# Editing a minibinder against a Bacillus DUF2247 protein

## The starting design

The starting design is a 68-residue minibinder that lays two helices against a DUF2247 family protein from Bacillus.

Target sequence: MKITLNTFKVHHVNYDWKTLYVGLKQEWINKIEVMNYAVEYLMNHPVVQQEEILELAWGDKDEIEEAILNIIRVEENSFYAIEKRKWRYVILLEVKSKYSDHATELLGKLAEVYADMNYPEDMEDFIHYQPSNNRCNSCLYFYEKNINGLCNLFQDFLVKEKQNIQNGLPL

Starting binder: DDDDRRSESSDDIEALVELLEWLFEFVKKKLKKDGDIDDEEIKRMLKVLLKIAEKLFEVIIELIEEND

Structure prediction before any mutation:
């Protein structure tokens, strides 16, 4: 799944250098999105004239993560967990947007995000793996009946997570 | 109030012009230091300049429309 600056814009989630740093470090975005953000930053802050930002804007920087840290000028530990939570929220919104019509596939993608985020306890209530054996018709029946309940728990989680992001809560 | 609004729009135009001037000076400095810049590097620099110039023209057009 491809995450871009437009993904944040569509879902109305704010982003800045800290967000880009974490996204790049976790490999959720690529260098091109950092270049695009550098251009956006220059246009929105034309008085701030830093050569490192220009070098990022035209892709002339080899150590992109270090350059971003120099721009931020705060310790990584002060923002990493907060921004990682914001990233989880945006990824989950994009997954919902992409798979909302396919509940079984949606739940499978949620399990992938759960694993990628190192099994956070706050997602456990709606994570469910499809039964593996086609010989159990009653297992399939219970799984299908439970799907709507899990999707409702996921929706409730997103509503709560929006508030958590607004309050700057870390993962 | 109108003078403050025009002053703010004029300040925005001035800031963008200064940004463009800075970008041109940085390109000149880079050409002197690094010797030859290849075509792809020139393209990237022009793309950045074009995006900022587009913003400048949008601000100028908005100012003209407000004064009409």
């Amino acid at each position: 799944m491809k995450i871009t600056l437009n993904t944040f814009k569509v879902h109305h989630v704010n982003y800045d250098w800290k967000t880009l740093y974490v996204g790049l470090k976790q490999e959720w975005i690529n260098k091109i999105e950092v270049m695009n953000y550098a251009v956006e930053y220059l246009m929105n802050h034309p008085v701030v004239q830093q050569e490192e930002i220009l070098e990022l804007a035209w892709g002339d920087k080899d150590e992109i993560e270090e350059a971003i840290l120099n721009i931020i000028r705060v310790e990584e530990n002060s923002f990493y967990a907060i921004e990682k939570r914001k990233w989880r929220y945006v990824i989950l919104l994009e997954v919902k947007s992409k798979y909302s019509d396919h509940a079984t596939e949606l739940l499978g993608k949620l399990a992938e995000v759960y694993a990628d985020m190192n099994y956070p306890e706050d997602m456990e209530d709606f994570i469910h793996y499809q039964p593996s054996n086609n010989r159990c018709n009653s297992c399939l029946y219970f799984y299908e009946k439970n799907i709507n309940g899990l999707c409702n728990l996921f929706q409730d989680f997103l509503v709560k997570e929006k508030q958590n992001i607004q309050n700057g809560l870390p993962l | 109030d109108d003078d403050d609004r025009r002053s703010e729009s004029s300040d925005d135009i001035e800031a963008l012009v200064e940004l463009l001037e800075w970008l041109f000076e940085f390109v000149k400095k880079k050409l002197k230091k690094d010797g030859d810049i290849d075509d792809e590097e020139i393209k990237r620099m022009l793309k950045v300049l074009l995006k900022i110039a587009e913003k400048l023209f949008e601000v100028i057009i908005e100012l003209i429309e407000e004064n009409d």

Every structure and outcome here comes from computation, and no affinity has been measured.

Along the binder's first helix, Ala15 and Leu19 meet target Pro46, and Leu19 also reaches Leu42. Binder Trp22 lies across target Gln49, Gln50, Glu51 and Leu54. Binder Leu23, Phe26 and Val27 continue the nonpolar stripe over target Leu54 and Trp58, while Lys29 and Lys30 form salt bridges with target Glu51 and Asp60, respectively.

The second helix runs back alongside. Its Arg44, Met45 and Val48 gather around target Trp58, and its Lys51, Ile52 and Lys55 cover target Val39 and Met43.

Each design is compared with the template, the best design so far. Edited positions always belong to the binder.

## Glu41Leu

With Glu41Leu, the modelled interface is essentially unchanged. Glu41, in the second helix, holds a negative charge close to target Asp60, whereas leucine rests against that residue without repelling it. Elsewhere, binder Ala15, Leu19 and Ile52 lose their contacts with target Pro46, Leu42 and Met43, respectively, which may cancel the benefit. The starting design remains the template.

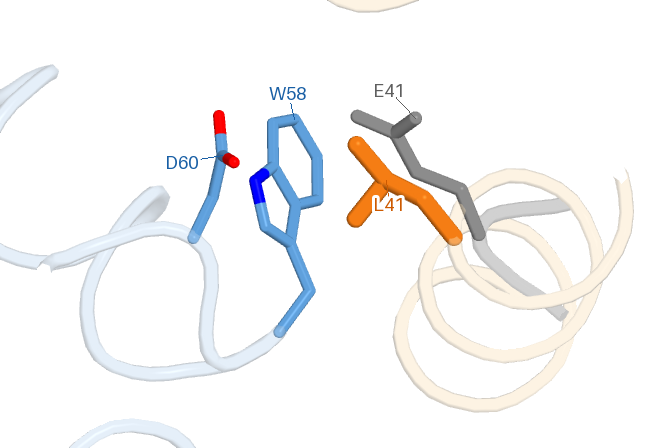
Glu41Leu beside target Trp58 and Asp60, with the old side chain in gray, the new one in orange and the target's residues in blue. In every panel, a dashed line is a polar contact in that particular model; some don't hold up in repeat predictions, and the text doesn't count them.

## Arg44Asn and Met45Ile

The modelled interface deteriorates when Arg44Asn and Met45Ile are made together. Both original residues lean on target Trp58, and Arg44 also hydrogen-bonds to its backbone. The variant cannot be placed reliably, so its contacts are unknown. Asparagine may be too short for that bond, and isoleucine may adapt to the ring less readily than flexible methionine. Neither edit is kept.

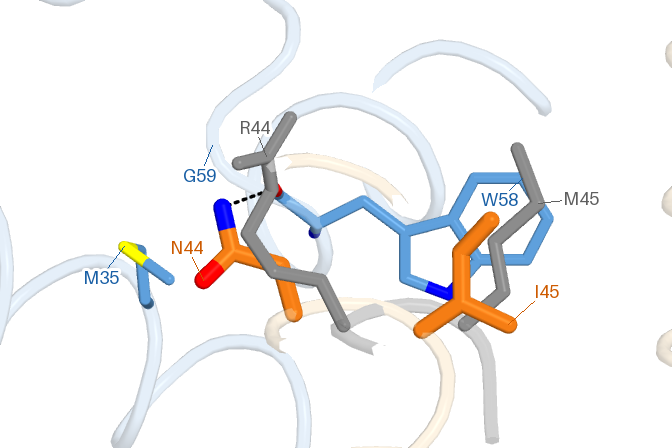
Arg44Asn and Met45Ile with target Met35, Trp58 and Gly59.

## Lys29Asn and Val48Leu

Pairing Lys29Asn with Val48Leu makes the modelled interface deteriorate. In the template, Lys29 pairs with target Glu51, and Val48 nestles among target Val39, Ala57 and Trp58. No dependable pose emerges for the variant. Asparagine gives up the charge, and leucine may crowd a space suited to valine, but the two effects cannot be separated. The template stands.

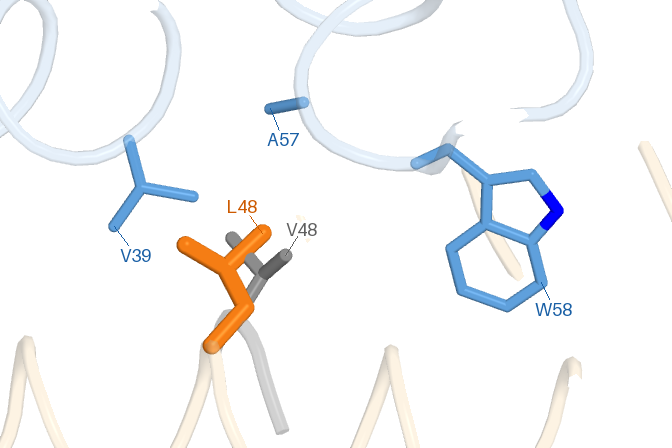
Val48Leu among target Val39, Ala57 and Trp58.

## Trp22Thr, Leu23Tyr, Arg44Ile and Lys55Phe

This design combines Trp22Thr, Leu23Tyr, Arg44Ile and Lys55Phe, and the modelled interface deteriorates. Its placement is uncertain, so we can reason only from the old contacts. Threonine has little of the surface that Trp22 spreads over the target, tyrosine adds bulk by target Leu54, and isoleucine's side chain cannot hydrogen-bond to the Trp58 backbone. Position 55 trades a lysine for a ring beside target Met43. The set is dropped without any one edit being singled out.

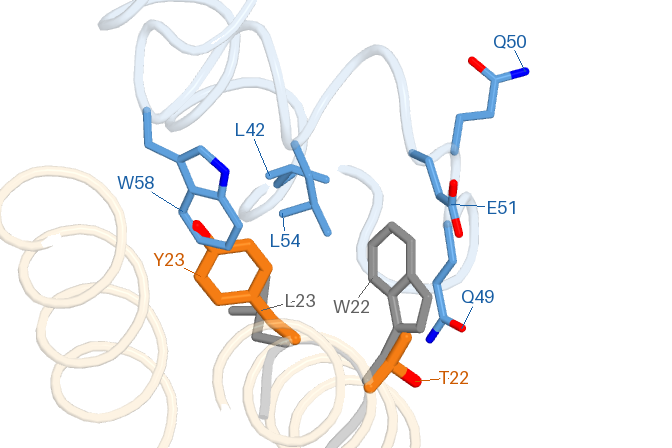
Trp22Thr and Leu23Tyr, with the variant laid onto the earlier design's pose, near target Leu42, Gln49, Gln50, Glu51, Leu54 and Trp58.

## Met45Phe

Met45Phe alone causes the modelled interface to deteriorate. Methionine lies against target Trp58, and the phenylalanine version finds no convincing pose. An aromatic partner for tryptophan sounds attractive, but a rigid ring needs room and a suitable angle, which this position may not offer. Met45 stays.

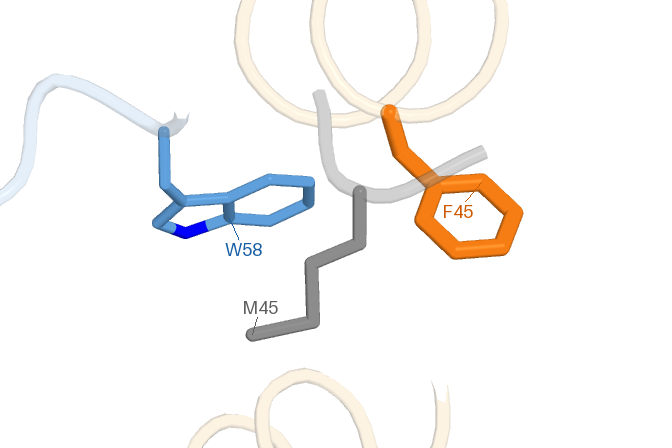
Met45Phe next to target Trp58.

## Phe26Arg

After Phe26Arg, the modelled interface holds about level. Phe26, in the first helix, touches target Glu51, Leu54 and Trp58. Arginine keeps only the Trp58 contact but adds a salt bridge to target Asp60. Binder Ala15 and Leu16 pick up target Val47 and Pro46, while Trp22, Arg44 and Val48 each lose some packing. This looks like an even trade, and the edit is not adopted.

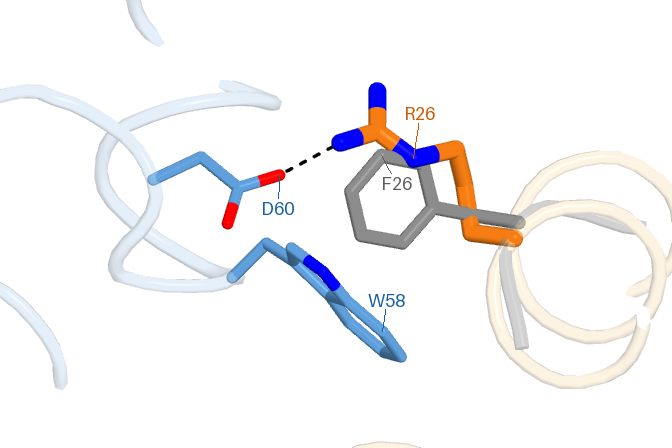
Phe26Arg with target Trp58 and Asp60, the old binder laid onto the new pose.

## Val48Met and Lys51Phe

Under Val48Met and Lys51Phe, the modelled interface deteriorates. The original residues sit a helical turn apart, and both touch target Val39. With no trustworthy pose to inspect, one possibility is that a longer chain at 48 and a ring at 51 overfill this patch. Both edits are set aside.

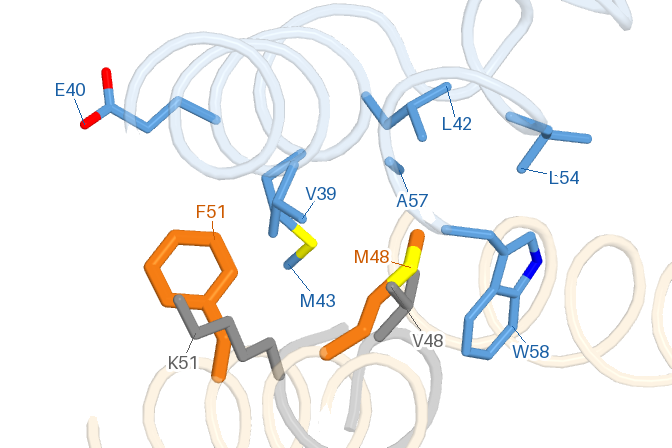
Val48Met and Lys51Phe facing target Val39, Glu40, Leu42, Met43, Leu54, Ala57 and Trp58.

## Leu19Met and Lys30Asn

Leu19Met comes with Lys30Asn, and the modelled interface deteriorates. The edits lie far apart on the first helix. One alters the shape that meets target Leu42 and Pro46, and the other removes the charge that pairs with target Asp60. Either could explain why the binder no longer settles into a clear position. The template is retained.

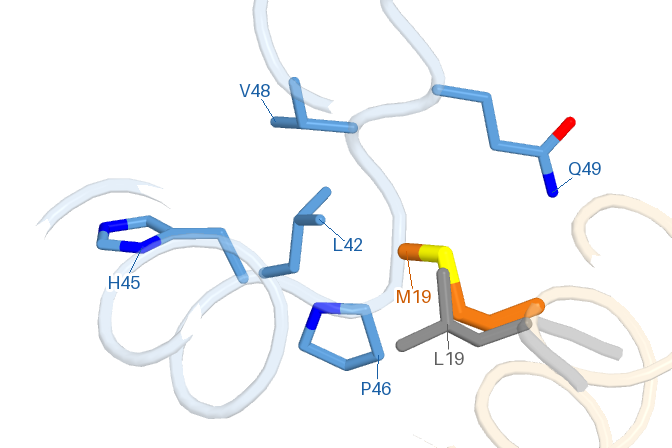
Leu19Met near target Leu42, His45, Pro46, Val48 and Gln49.

## Glu18Phe

The single edit Glu18Phe leads the modelled interface to deteriorate. Glu18 only grazes target Gln49, and the variant's pose is unresolved, so the contacts do not explain the loss. A large nonpolar ring may simply suit this polar rim poorly. The edit is discarded.

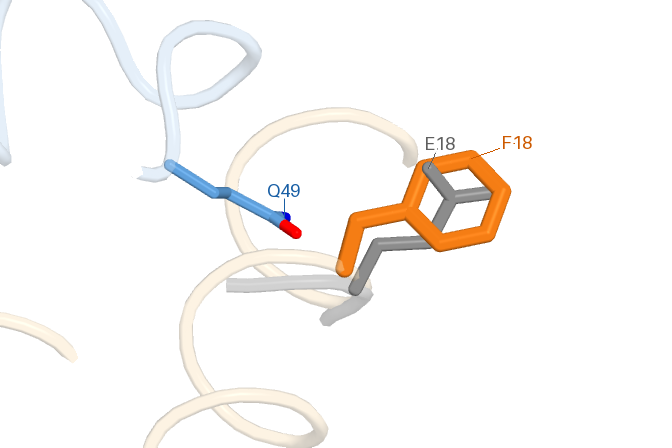
Glu18Phe by target Gln49, with the variant laid onto the earlier design's pose.

## Leu23Ile

With Leu23Ile, the modelled interface improves greatly. Both side chains rest on target Leu54, so the contacts alone do not account for the gain. Isoleucine has the same atoms as leucine but branches closer to the backbone, which perhaps lets the first helix seat more snugly. This design becomes the template.

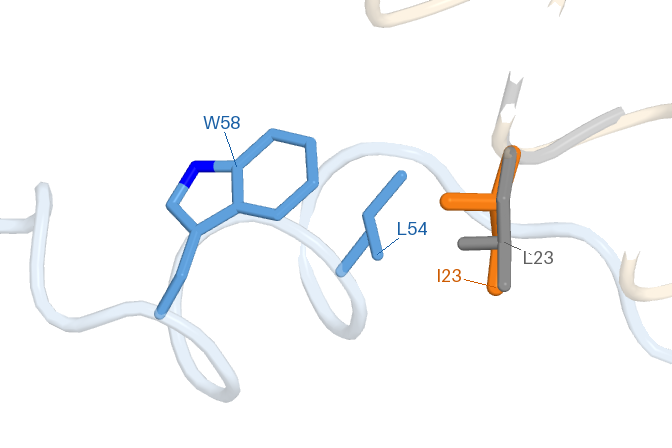
Leu23Ile with target Leu54 and Trp58.

## Lys30Arg and Val48Trp

The modelled interface deteriorates sharply with Lys30Arg and Val48Trp. Arginine keeps the positive charge yet loses the salt bridge to target Asp60, and only brushes Trp58. Val48 touches target Ala57 in this template, and tryptophan keeps that contact, hydrogen-bonds to the Ala57 backbone and reaches Trp58. Binder Leu56 gains target Met43, while Lys51 leaves Val39.

New contacts evidently do not guarantee a better interface. The large ring may shift the helices, though the lost salt bridge could matter too. Neither edit goes forward.

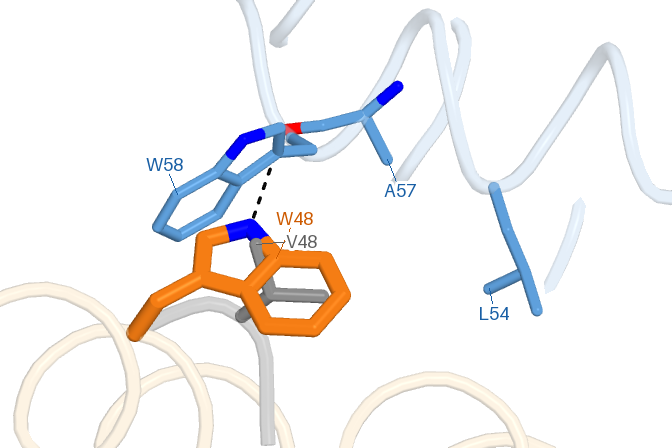
Val48Trp with target Leu54, Ala57 and Trp58, the old binder laid onto the new pose.

## Leu19Ala and Lys30Arg

When Leu19Ala accompanies Lys30Arg, the modelled interface deteriorates severely. No reliable placement is found. Alanine removes most of the side chain that covers target Leu42 and Pro46, probably leaving a gap. Arginine may again miss target Asp60, so the loss cannot be assigned to position 19 alone. The template is unchanged.

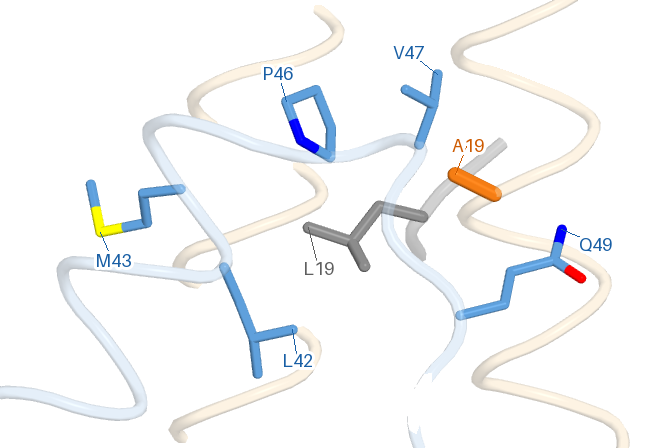
Leu19Ala near target Leu42, Met43, Pro46, Val47 and Gln49.

## Leu19Ile

Leu19Ile by itself makes the modelled interface deteriorate greatly. The binder loses its well-defined pose, although size and hydrophobicity hardly change. Leucine's more distant branch may be what lets it fit against target Leu42 and Pro46. The same swap helps at position 23, which shows how much a conservative edit depends on its surroundings. Leu19 stays.

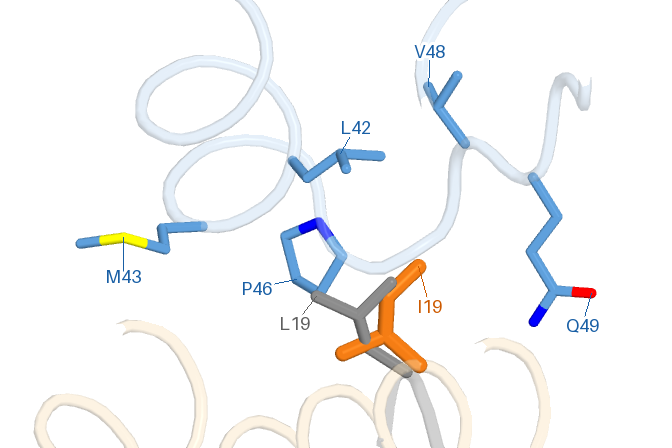
Leu19Ile near target Leu42, Met43, Pro46, Val48 and Gln49.

## Glu18Val, Leu19Tyr, Phe26Leu and Ile52Val

Together, Glu18Val, Leu19Tyr, Phe26Leu and Ile52Val make the modelled interface deteriorate steeply. Val18 remains at the fringe by target Gln49. Tyr19 keeps leucine's partners, reaches Gln49 and hydrogen-bonds to the backbone of target Leu42. Leu26 falls short of target Trp58, while Val52 touches Leu42 as well as Met43.

Among the unedited binder residues, Lys29 regains its salt bridge to target Glu51, Lys30 meets Trp58 and Leu56 meets Pro46. However, Ala15 leaves target Pro46, and Trp22 loses Glu51 and Leu54. That loss of first-helix packing may outweigh the additions. All four edits are dropped.

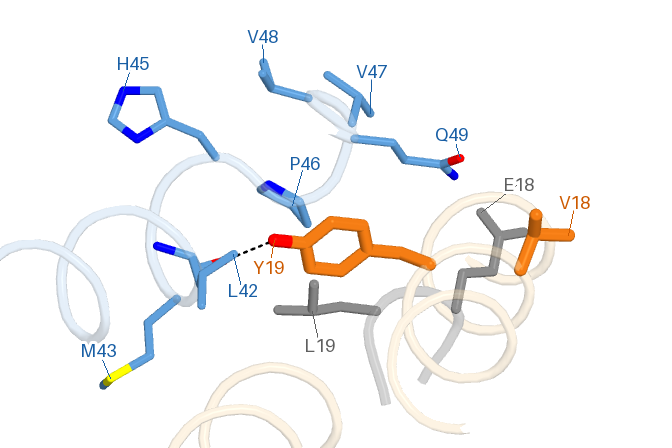
Leu19Tyr and Glu18Val with target Leu42, Met43, His45, Pro46, Val47, Val48 and Gln49.

## Glu18Asp and Lys55Phe

The modelled interface improves with Glu18Asp and Lys55Phe. Aspartate keeps the negative charge and, like glutamate, hardly touches target Gln49. Phenylalanine takes over lysine's contact with target Met43, offering a broad nonpolar face of the kind methionine often favors. That is a plausible source of the gain, although neither edit is tested alone. Lys55Phe also belonged to an earlier losing set, so a group's outcome need not describe each member. Both edits enter the template.

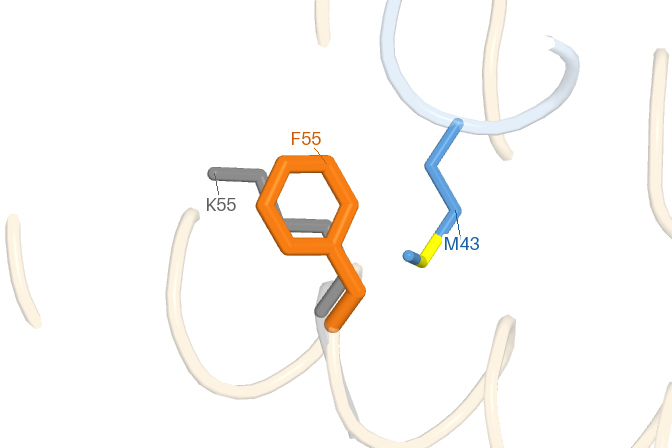
Lys55Phe against target Met43.

## Leu19Lys and Ile23Val

Leu19Lys plus Ile23Val causes the modelled interface to deteriorate drastically. The variant's position on the target is unclear. Lysine brings a charge to the nonpolar patch at target Leu42 and Pro46, and valine shortens the side chain facing target Leu54. Either change could loosen the first helix, and neither is kept.

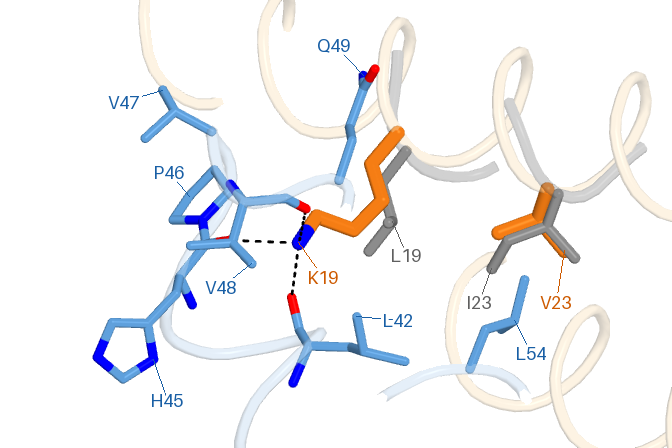
Leu19Lys and Ile23Val with target Leu42, His45, Pro46, Val47, Val48, Gln49 and Leu54.

## Val27Ala

Val27Ala leaves the modelled interface much as it was. Alanine still touches target Trp58, which suggests that valine's extra methyl groups add little here. The template keeps its valine.

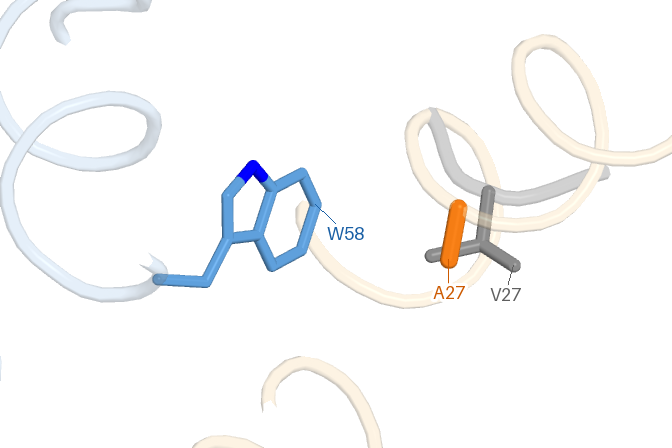
Val27Ala beside target Trp58.

## Val27Ala, Lys32Ser, Ile37Leu and Glu41Leu

With Val27Ala, Lys32Ser, Ile37Leu and Glu41Leu combined, the modelled interface improves. Ala27 stays against target Trp58, and Leu41 replaces the like-charge encounter with target Asp60 by packing. Binder Lys30 now also lies against Trp58. Position 32, in the first helix, and position 37, in the loop, make no lasting target contact before or after.

Val27Ala and Glu41Leu were each neutral alone, the latter on the starting design. The gain may therefore come from their combination, from the changed background, or from indirect effects of the other two edits. All four are carried forward.

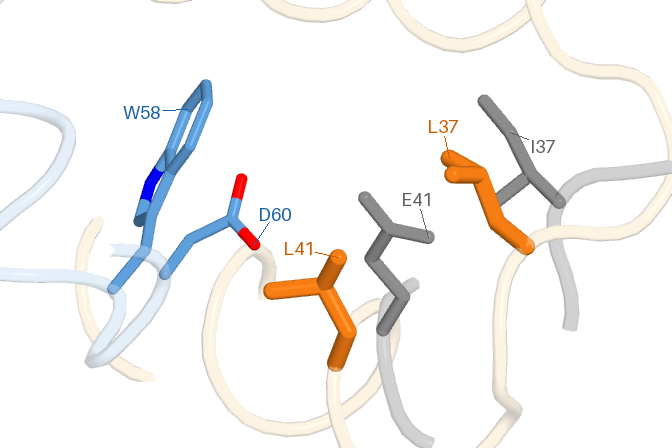
Glu41Leu and Ile37Leu, shown with target Trp58 and Asp60.

## Ala15Ile, Trp22Tyr, Leu41Asn and Met45Tyr

Ala15Ile, Trp22Tyr, Leu41Asn and Met45Tyr arrive together, and the modelled interface deteriorates greatly. The variant has no secure pose. Isoleucine adds bulk by target Pro46, Tyr22 offers a smaller ring to the stretch from Gln49 to Leu54, and asparagine puts a polar group by Asp60. Tyr45 brings a rigid ring to target Trp58, as the unfavorable Met45Phe did. Their separate effects are unknown, and the template stands.

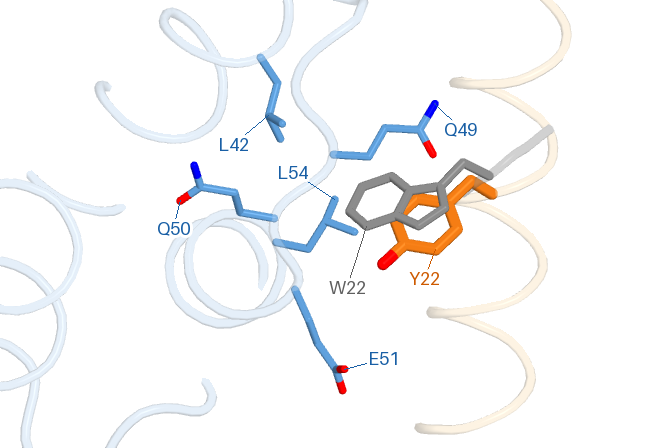
Trp22Tyr with target Leu42, Gln49, Gln50, Glu51 and Leu54.

## The final design

The best design overall carries Glu18Asp, Leu23Ile, Val27Ala, Lys32Ser, Ile37Leu, Glu41Leu and Lys55Phe. Its modelled interface is confidently placed and greatly improved over the start.

Final binder: DDDDRRSESSDDIEALVDLLEWIFEFAKKKLSKDGDLDDELIKRMLKVLLKIAEFLFEVIIELIEEND

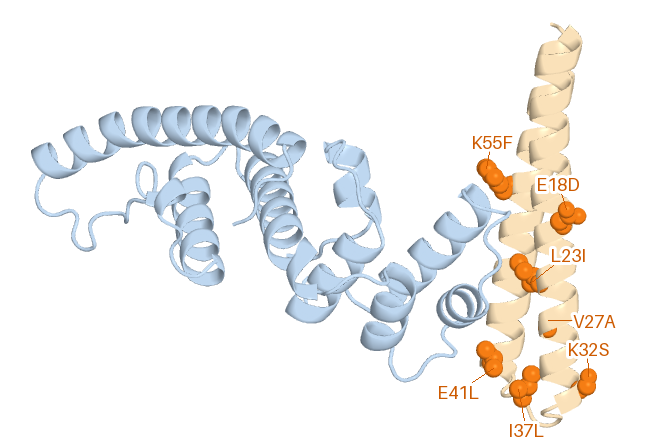
The whole final complex, with the target in pale blue, the binder in pale orange and the side chains that differ from the start as orange spheres.

## What this target wants from a binder

The predictions favor two helices with closely fitted nonpolar side chains covering target Val39, Leu42, Met43, Pro46, Leu54 and Trp58.

On the binder's first helix, they favor leucine at 19 against target Leu42 and Pro46, and isoleucine at 23 against Leu54. Single edits support both choices, and exchanging these isomers at either position makes a large difference. The best design also has Ala15 and Leu16 on target Pro46, and the broad ring of Trp22 across Gln49, Gln50, Glu51 and Leu54. Position 26 accepts phenylalanine or arginine, and 27 accepts valine or alanine.

On the second helix, the predictions favor flexible Met45 beside target Trp58, with compact Val48 among Val39, Ala57 and Trp58. Binder Lys51, Ile52 and Phe55 cover target Met43. Polar contacts complete the fit, with binder Arg44 hydrogen-bonded to the Trp58 backbone and Lys30 paired with Asp60, which uncharged Leu41 also touches. Apart from Met45, these preferences rest on grouped edits and the final contacts, so they are less certain.

The predictions argue against phenylalanine at 18 or 45 and against replacing Leu19. More tentatively, they disfavor enlarging Val48 or replacing Trp22, Lys30 or Arg44. On this surface, matching side-chain shape appears to count for more than adding bulk.